# Fitting a nanobody to the strands of Gll4341

How does a binder grip a surface where charged and greasy side chains sit side by side? The Gll4341 protein from Gloeobacterales poses that problem: its strands mix carboxylates and arginines with leucine, valine and tyrosine, and acidic loops line the edges. Covering such a site displaces water, a cost that polar groups must recover by finding new partners.

The target sequence: MNRKRLSHLHKQLQKLAAYGPDWDGYGAAPVSGLALAAAEQFLQSEWLDGIASVYRPAIEPLHSGGLRIDWATTDPEAEDDAYVEVTIDAQGQIHWLAVLGEDTLQLDATVEEAAVRTAETLKT

The starting nanobody: QVQLQESGGGLVEAGGSLRLSCLGSGLFYEFSSVGWFRQAPGKEREFVASIYWRASKRNYADSVKGRFTISRDNAKNTVYLQMSSLKPEDTAVYYCAGETYGNAQVWGQGTQVTVSS

The predicted pose of the binder on its target:
């Protein structure tokens, strides 16, 4: 993942930190300090530099006070695309999920495990 | 309190088509995946199809492969089930369900699909 994309994700993370209660209009919790801290640590990992440029990152707040960072291709109809999703709950706990063809892989992960697994899945 | 609302059910003749919609309130993409399930009277609820929020991977029950297509519109926070070549045995209440972290599920209220011969 190039430095411009990483800088954009950090800016989006800062925007999420400013969200107050009810930011979605449906009673959402603010993104927790623990989720923000885990995401910051995750985004600083050098492993993420190995992600192929065809995979576009996004970061989104969750209703429950967590957040999600995911990578997908720009062609969501491509049959053999890899997809990775890093979900960080309000307690800062990380769930890692990948879809590779017909396989789905999941684990509860540390920050480092999530970064390594993401890079290994989404390398050229 | 993310909620799911199904729509698009109705009465259709065998061989016909319907398109179901599942609209999420709030941030629908809190779910890792969204799926369709159905329950006929007196039967257990069964899986029909699922799609990951941002992945291209779609899953289908064998009984609907080639006839049903799941899709999504992330901008509209909506998942669709296009049903074609409908059969009387497809008659059921169809439920939309979202799955968080691969474990927890949130269910909609259901929409009736009735296929007459």
């Amino acid at each position: 993942m190039n430095r411009k994309r990483l800088s954009h994700l950090h800016k989006q993370l800062q925007k999420l930190a400013a969200y107050g209660p009810d930011w979605d209009g449906y009673g959402a919790a603010p993104v927790s300090g623990l989720a923000l801290a885990a995401a910051e640590q995750f985004l600083q990992s050098e492993w993420l530099d190995g992600i192929a440029s065809v995979y576009r990152p996004a970061i989104e707040p969750l209703h429950s006070g967590g957040l999600r960072i995911d990578w997908a291709t720009t062609d969501p109809e491509a049959e053999d695309d890899a997809y990775v999703e890093v979900t960080i709950d309000a307690q800062g706990q990380i769930h890692w999920l990948a879809v590779l063809g017909e396989d789905t892989l999941q684990l509860d992960a540390t920050v480092e495990e999530a970064a390594v697994r993401t890079a290994e899945t989404l390398k050229t | 309190q993310v909620q799911l609302q199904e729509s698009g059910g109705g009465l259709v003749e065998a061989g016909g088509s319907l398109r179901l919609s599942c609209l999420g309130s709030g941030l629908f993409y809190e779910f890792s995946s969204v799926g369709w399930f159905r329950q006929a009277p007196g039967k257990e609820r069964e899986f029909v199809a699922s799609i990951y929020w941002r992945a291209s991977k779609r899953n289908y029950a064998d009984s609907v492969k080639g006839r049903f297509t799941i899709s999504r519109d992330n901008a509209k926070n909506t998942v669709y089930l296009q049903m074609s070549s409908l059969k009387p045995e497809d008659t059921a209440v169809y439920y939309c369900a979202g799955e968080t972290y691969g474990n927890a599920q949130v269910w909609g209220q259901g929409t009736q699909v009735t296929v007459s011969s």

Every structure here is predicted, and every binding outcome is inferred from those structures, with nothing measured. Numbering runs sequentially along each chain, without an antibody scheme. Each round makes substitutions in the nanobody's parent sequence, the best design up to that point.

## Round 1: Ser32Thr and Trp53Arg

Relative to the parent sequence, Ser32Thr with Trp53Arg makes the nanobody a better predicted binder. In CDR2, Trp53 only grazes the target's Arg68. Arg53 lies against that residue and forms salt bridges with the target's Glu60 and Asp70, which plausibly offset the nearby like charge. In CDR1, Thr32 keeps serine's hydrogen bond to the target's Glu85 and adds some packing. Both carry forward.

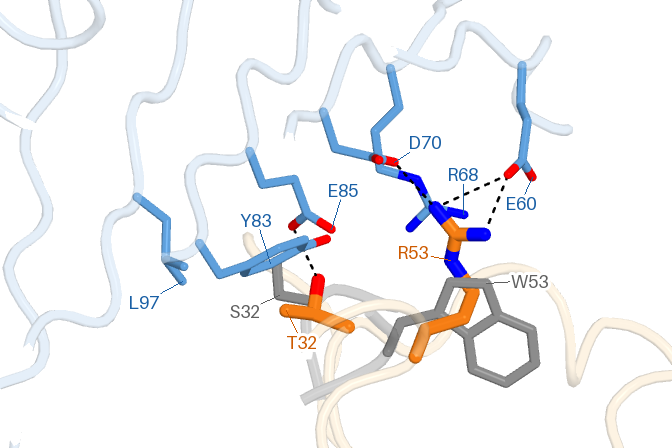
Trp53Arg and Ser32Thr near target Glu60, Arg68, Asp70 and Glu85, with old side chains gray, new ones orange and target residues blue. These views use one predicted model apiece and draw its polar contacts as dashes; the description keeps to bonds found in a majority of the models.

## Round 2: Arg53Trp

According to the prediction, the Arg53Trp variant binds worse than the parent sequence. The salt bridges disappear, and tryptophan finds no lasting contact. Because Thr32 stays, this reversal isolates the arginine's value, and Arg53 is retained.

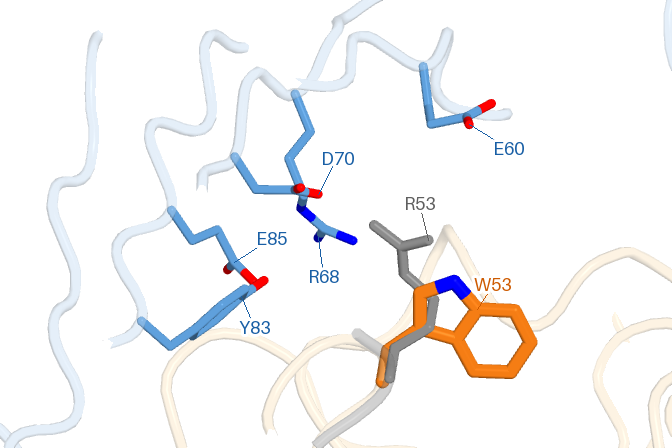
Arg53Trp beside target Glu60, Arg68 and Asp70.

## Round 3: Tyr29Gln and Glu30Asp

What Tyr29Gln and Glu30Asp do, basically, is boost predicted binding. Gln29 trades tyrosine's contacts with the target's Trp23 and Asp24 for a hydrogen bond to its Glu60, preserving a backbone bond to its Arg68. Asp30 gives up its own backbone bond to that arginine but holds the target's Leu62 and His63 and adds hydrogen bonds to Ser64. The shorter acid may suit this loop better. Both join the parent sequence.

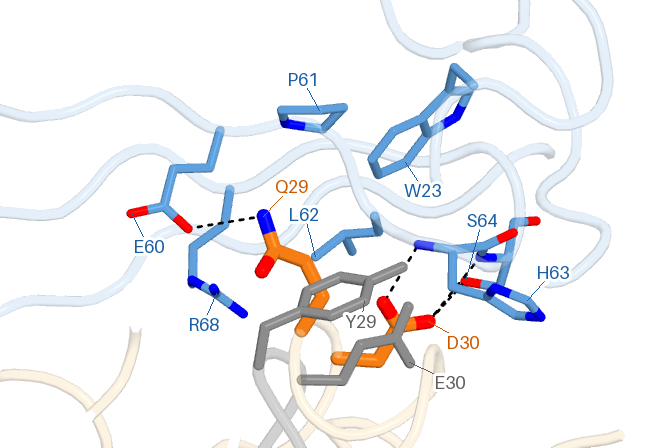
Tyr29Gln and Glu30Asp near target Trp23, Glu60, His63 and Ser64.

## Round 4: Gln29Tyr and Thr32Ser

Together, Gln29Tyr and Thr32Ser give a predicted binder about equivalent to the parent sequence, which stays unchanged. Tyr29 loses the hydrogen bond to the target's Glu60 but keeps the backbone bond to Arg68, while Ser32 still reaches the target's Glu85. This hints that Asp30 matters more than Gln29, though neither is tested alone.

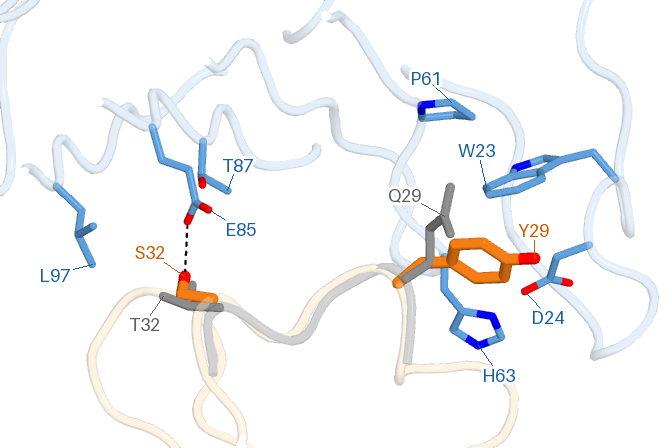
Gln29Tyr and Thr32Ser near target Trp23, Asp24 and Glu85.

## Round 5: Arg54Asn

The Arg54Asn variant is predicted to bind far worse than the parent sequence. Arg54, in CDR2, makes a salt bridge with the target's Asp70 and a hydrogen bond to the backbone of its Arg56. Asparagine touches the target's Ala72 and Tyr83 but makes neither link, probably for lack of reach and charge. Other binder contacts also lapse, and Arg54 stays.

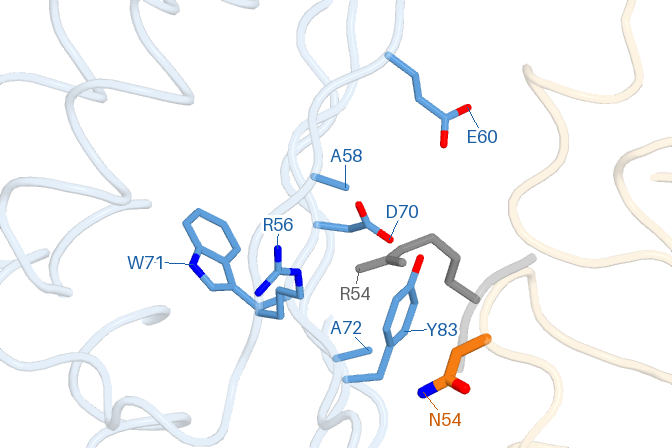
Arg54Asn among target Arg56, Asp70, Ala72 and Tyr83.

## Round 6: Asp30Tyr and Thr32Asn

The effect of Asp30Tyr with Thr32Asn is a large drop in predicted binding. Tyr30 rests against the target's His63 without aspartate's hydrogen bonds to His63 and Ser64, and the nanobody shifts position. Asn32 still bonds to the target's Glu85, making position 30 the likelier cause. Neither substitution is kept.

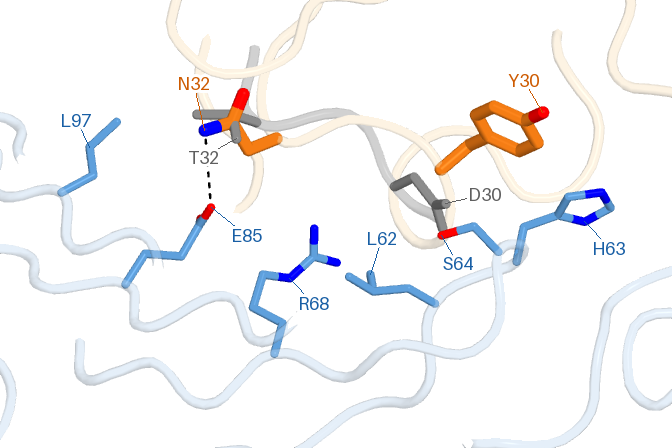
Asp30Tyr and Thr32Asn near target His63, Ser64 and Glu85.

## Round 7: Lys57Gln

Relative to the parent sequence, Lys57Gln makes a better predicted binder. This CDR2 position keeps its contact with the target's Val99 but loses a salt bridge to the target's Glu102. The contacts don't explain the gain, although exposed salt bridges often contribute little. Gln57 carries forward.

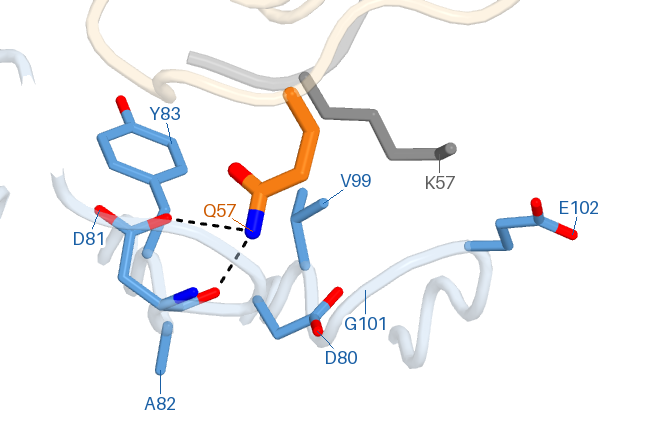
Lys57Gln beside target Val99 and Glu102.

## Round 8: Glu99Met

In the prediction, the Glu99Met variant binds worse than the parent sequence. Neither side chain at this CDR3 position consistently touches the target. CDR1 contacts rearrange, with Gln29 and Thr32 losing hydrogen bonds to the target's Glu60 and Glu85, so the effect may be indirect. The binder keeps Glu99.

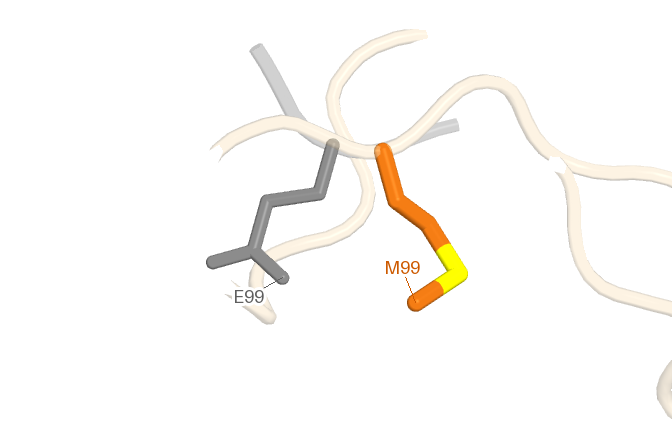
Glu99Met, with no target residue close enough to be drawn.

## Round 9: Gln57Lys and Gly102Asn

What Gln57Lys and Gly102Asn do is raise predicted binding. Lys57 restores the salt bridge to the target's Glu102, while the binder's CDR3 position 102 has no stable contact before or after. Nearby, binder Ala55 meets the target's Val99, and binder Ser56 bonds to the backbone of the target's Ala78. Given round 7, lysine alone is an unlikely explanation; Asn102 may influence loop shape. Both enter the parent sequence.

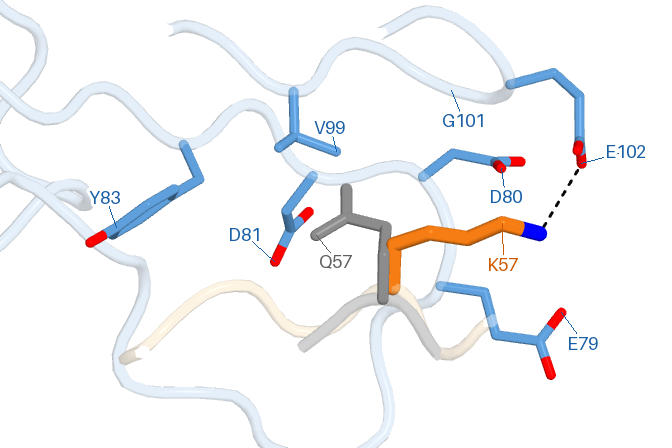
Gln57Lys near target Val99 and Glu102.

## Round 10: Thr32Ser and Tyr52Thr

Compared with the parent sequence, Thr32Ser with Tyr52Thr makes a far poorer predicted binder. Tyr52, in CDR2, covers the target's Leu97 and Val99 and hydrogen-bonds to its Thr104; threonine only brushes Val99. Ser32 keeps its bond to the target's Glu85 and is tolerated in round 4, so the missing ring is the probable cause. Both are discarded.

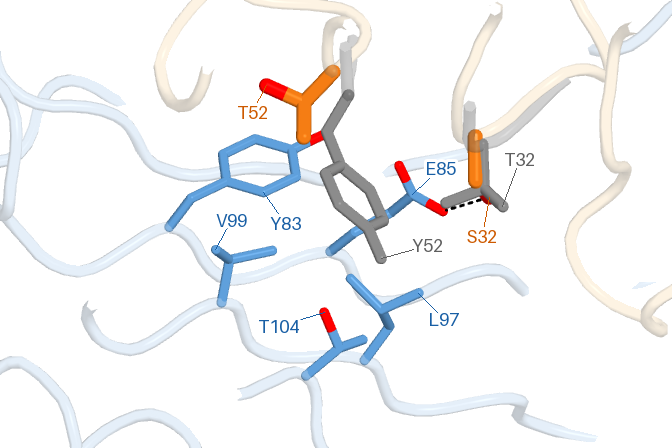
Tyr52Thr and Thr32Ser near target Glu85, Leu97, Val99 and Thr104.

## Round 11: Ala55Ile and Gln105Tyr

The variant carrying Ala55Ile and Gln105Tyr is predicted to bind worse than the parent sequence. Ile55 touches the target's Tyr83 and Val99, just as alanine does, but binder Arg53 and Arg54 each lose a contact, perhaps because the extra bulk nudges CDR2. Position 105, in CDR3, makes no persistent contact either way. Neither carries forward.

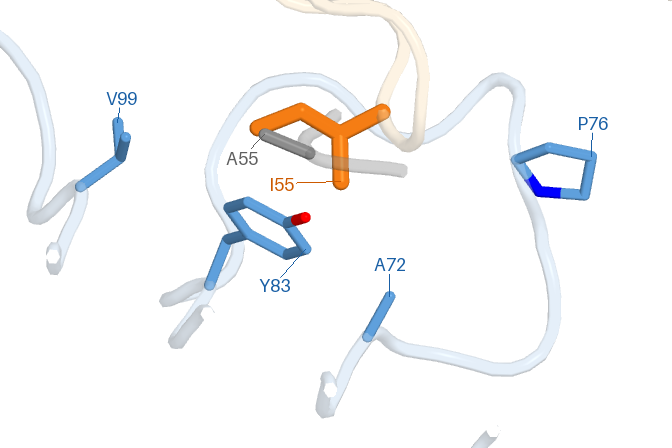
Ala55Ile beside target Tyr83 and Val99.

## Round 12: Leu27Ile and Arg53Ser

What Leu27Ile and Arg53Ser do, basically, is reduce predicted binding. In CDR1, Ile27 only skims the target's His63, where leucine sits snugly. Ser53, short and neutral, loses the salt bridge to the target's Glu60 and the packing against Arg68. That fits round 2, though either substitution could contribute. The parent sequence stands.

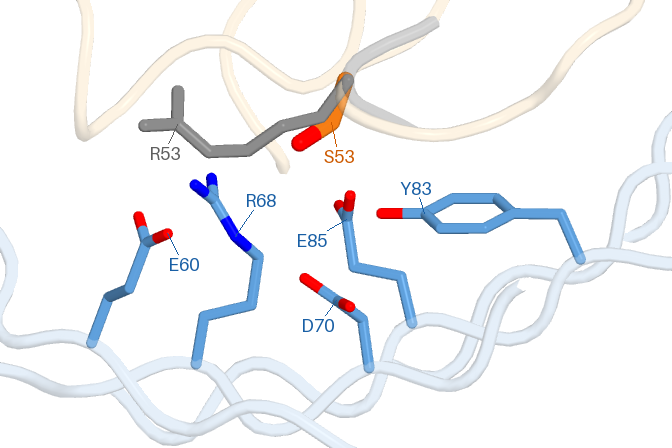
Arg53Ser near target Glu60, Arg68 and Asp70.

## Round 13: Tyr52Lys and Arg53Lys

Relative to the parent sequence, Tyr52Lys with Arg53Lys makes a far poorer predicted binder. The modelled placement is too uncertain to read contacts from. Putting a charge where tyrosine covers the target's Leu97 and Val99 is plausibly costly, so this says little about Lys53 alone. Both are dropped.

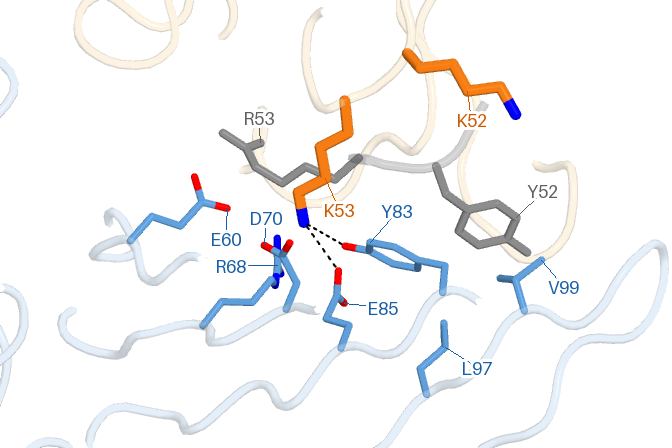
Tyr52Lys and Arg53Lys near target Glu60, Arg68, Leu97 and Val99.

## Round 14: Gly26Leu and Phe31Tyr

According to the prediction, the variant with Gly26Leu and Phe31Tyr binds worse than the parent sequence. In CDR1, Leu26 turns a glancing contact with the target's Tyr26 into packing, and Tyr31 grazes the target's Arg68 where phenylalanine has no regular partner. However, binder Ala55 and Tyr101 lose contacts with the target's Val99 and Ser64, respectively. The loop may need glycine's flexibility. Neither substitution stays.

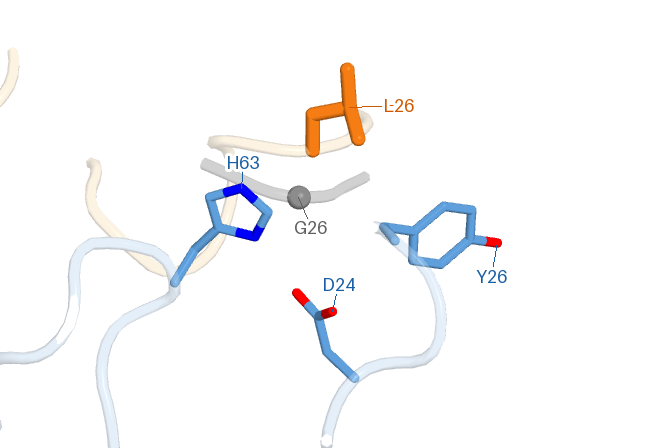
Gly26Leu near target Asp24, Tyr26 and His63.

## Round 15: Arg54Phe and Tyr101Trp

The effect of Arg54Phe with Tyr101Trp is to lower predicted binding. Phe54 lies against the target's Arg68 and Tyr83 but cannot form the salt bridge to Asp70, and binder Arg53 loses its own to the target's Glu60. In CDR3, Trp101 retains the target's Thr87, Asp89 and His95 but lacks tyrosine's contact with Leu62 and hydrogen bond to Ser64. Either could be responsible, and both are set aside.

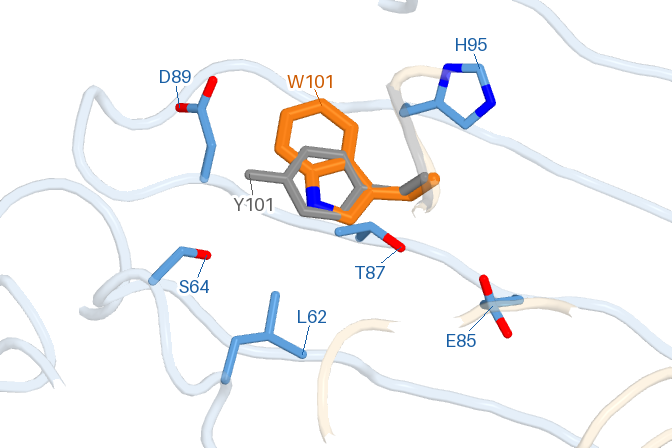
Tyr101Trp among target Leu62, Ser64, Thr87, Asp89 and His95.

## What this target wants

The best design comes from round 9 and carries Tyr29Gln, Glu30Asp, Ser32Thr, Trp53Arg and Gly102Asn. Its interface is confidently modelled, and its predicted binding is far better than the starting nanobody's.

The final sequence: QVQLQESGGGLVEAGGSLRLSCLGSGLFQDFTSVGWFRQAPGKEREFVASIYRRASKRNYADSVKGRFTISRDNAKNTVYLQMSSLKPEDTAVYYCAGETYNNAQVWGQGTQVTVSS

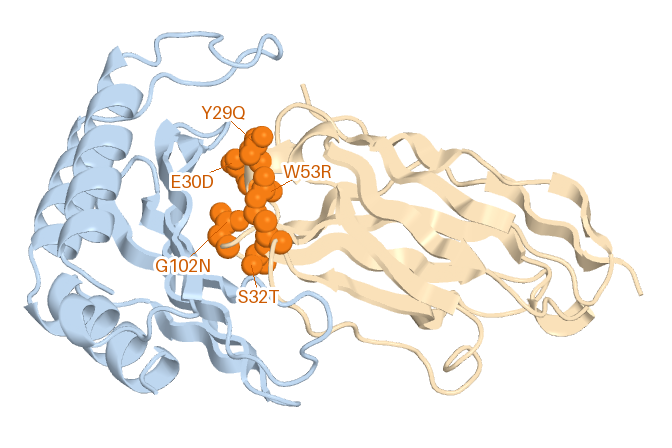
The final complex, with the target pale blue, the binder pale orange and side chains that differ from the start as orange spheres.

The predictions favor an interface centered on CDR2, with arginines at binder positions 53 and 54 facing the target's Glu60 and Asp70. Beside them, Tyr52 supplies a ring for the target's Leu97 and Val99 and a hydroxyl for Thr104. In CDR1, they favor a short acid at position 30 for the target's His63–Ser64 loop and a small hydroxyl side chain at 32 for its Glu85. In CDR3, Tyr101 combines broad packing with a hydrogen bond to the target's Ser64.

Binder position 29, which bonds through its backbone, appears more forgiving, and the salt bridge from 57 seems optional. Glu99 is worth keeping despite its lack of direct contact, as is Asn102, more tentatively. The predictions argue against neutralizing either arginine, replacing the ring at 52 or putting one at 30. On weaker evidence from paired substitutions, they also disfavor extra bulk at 26, 55 and 101.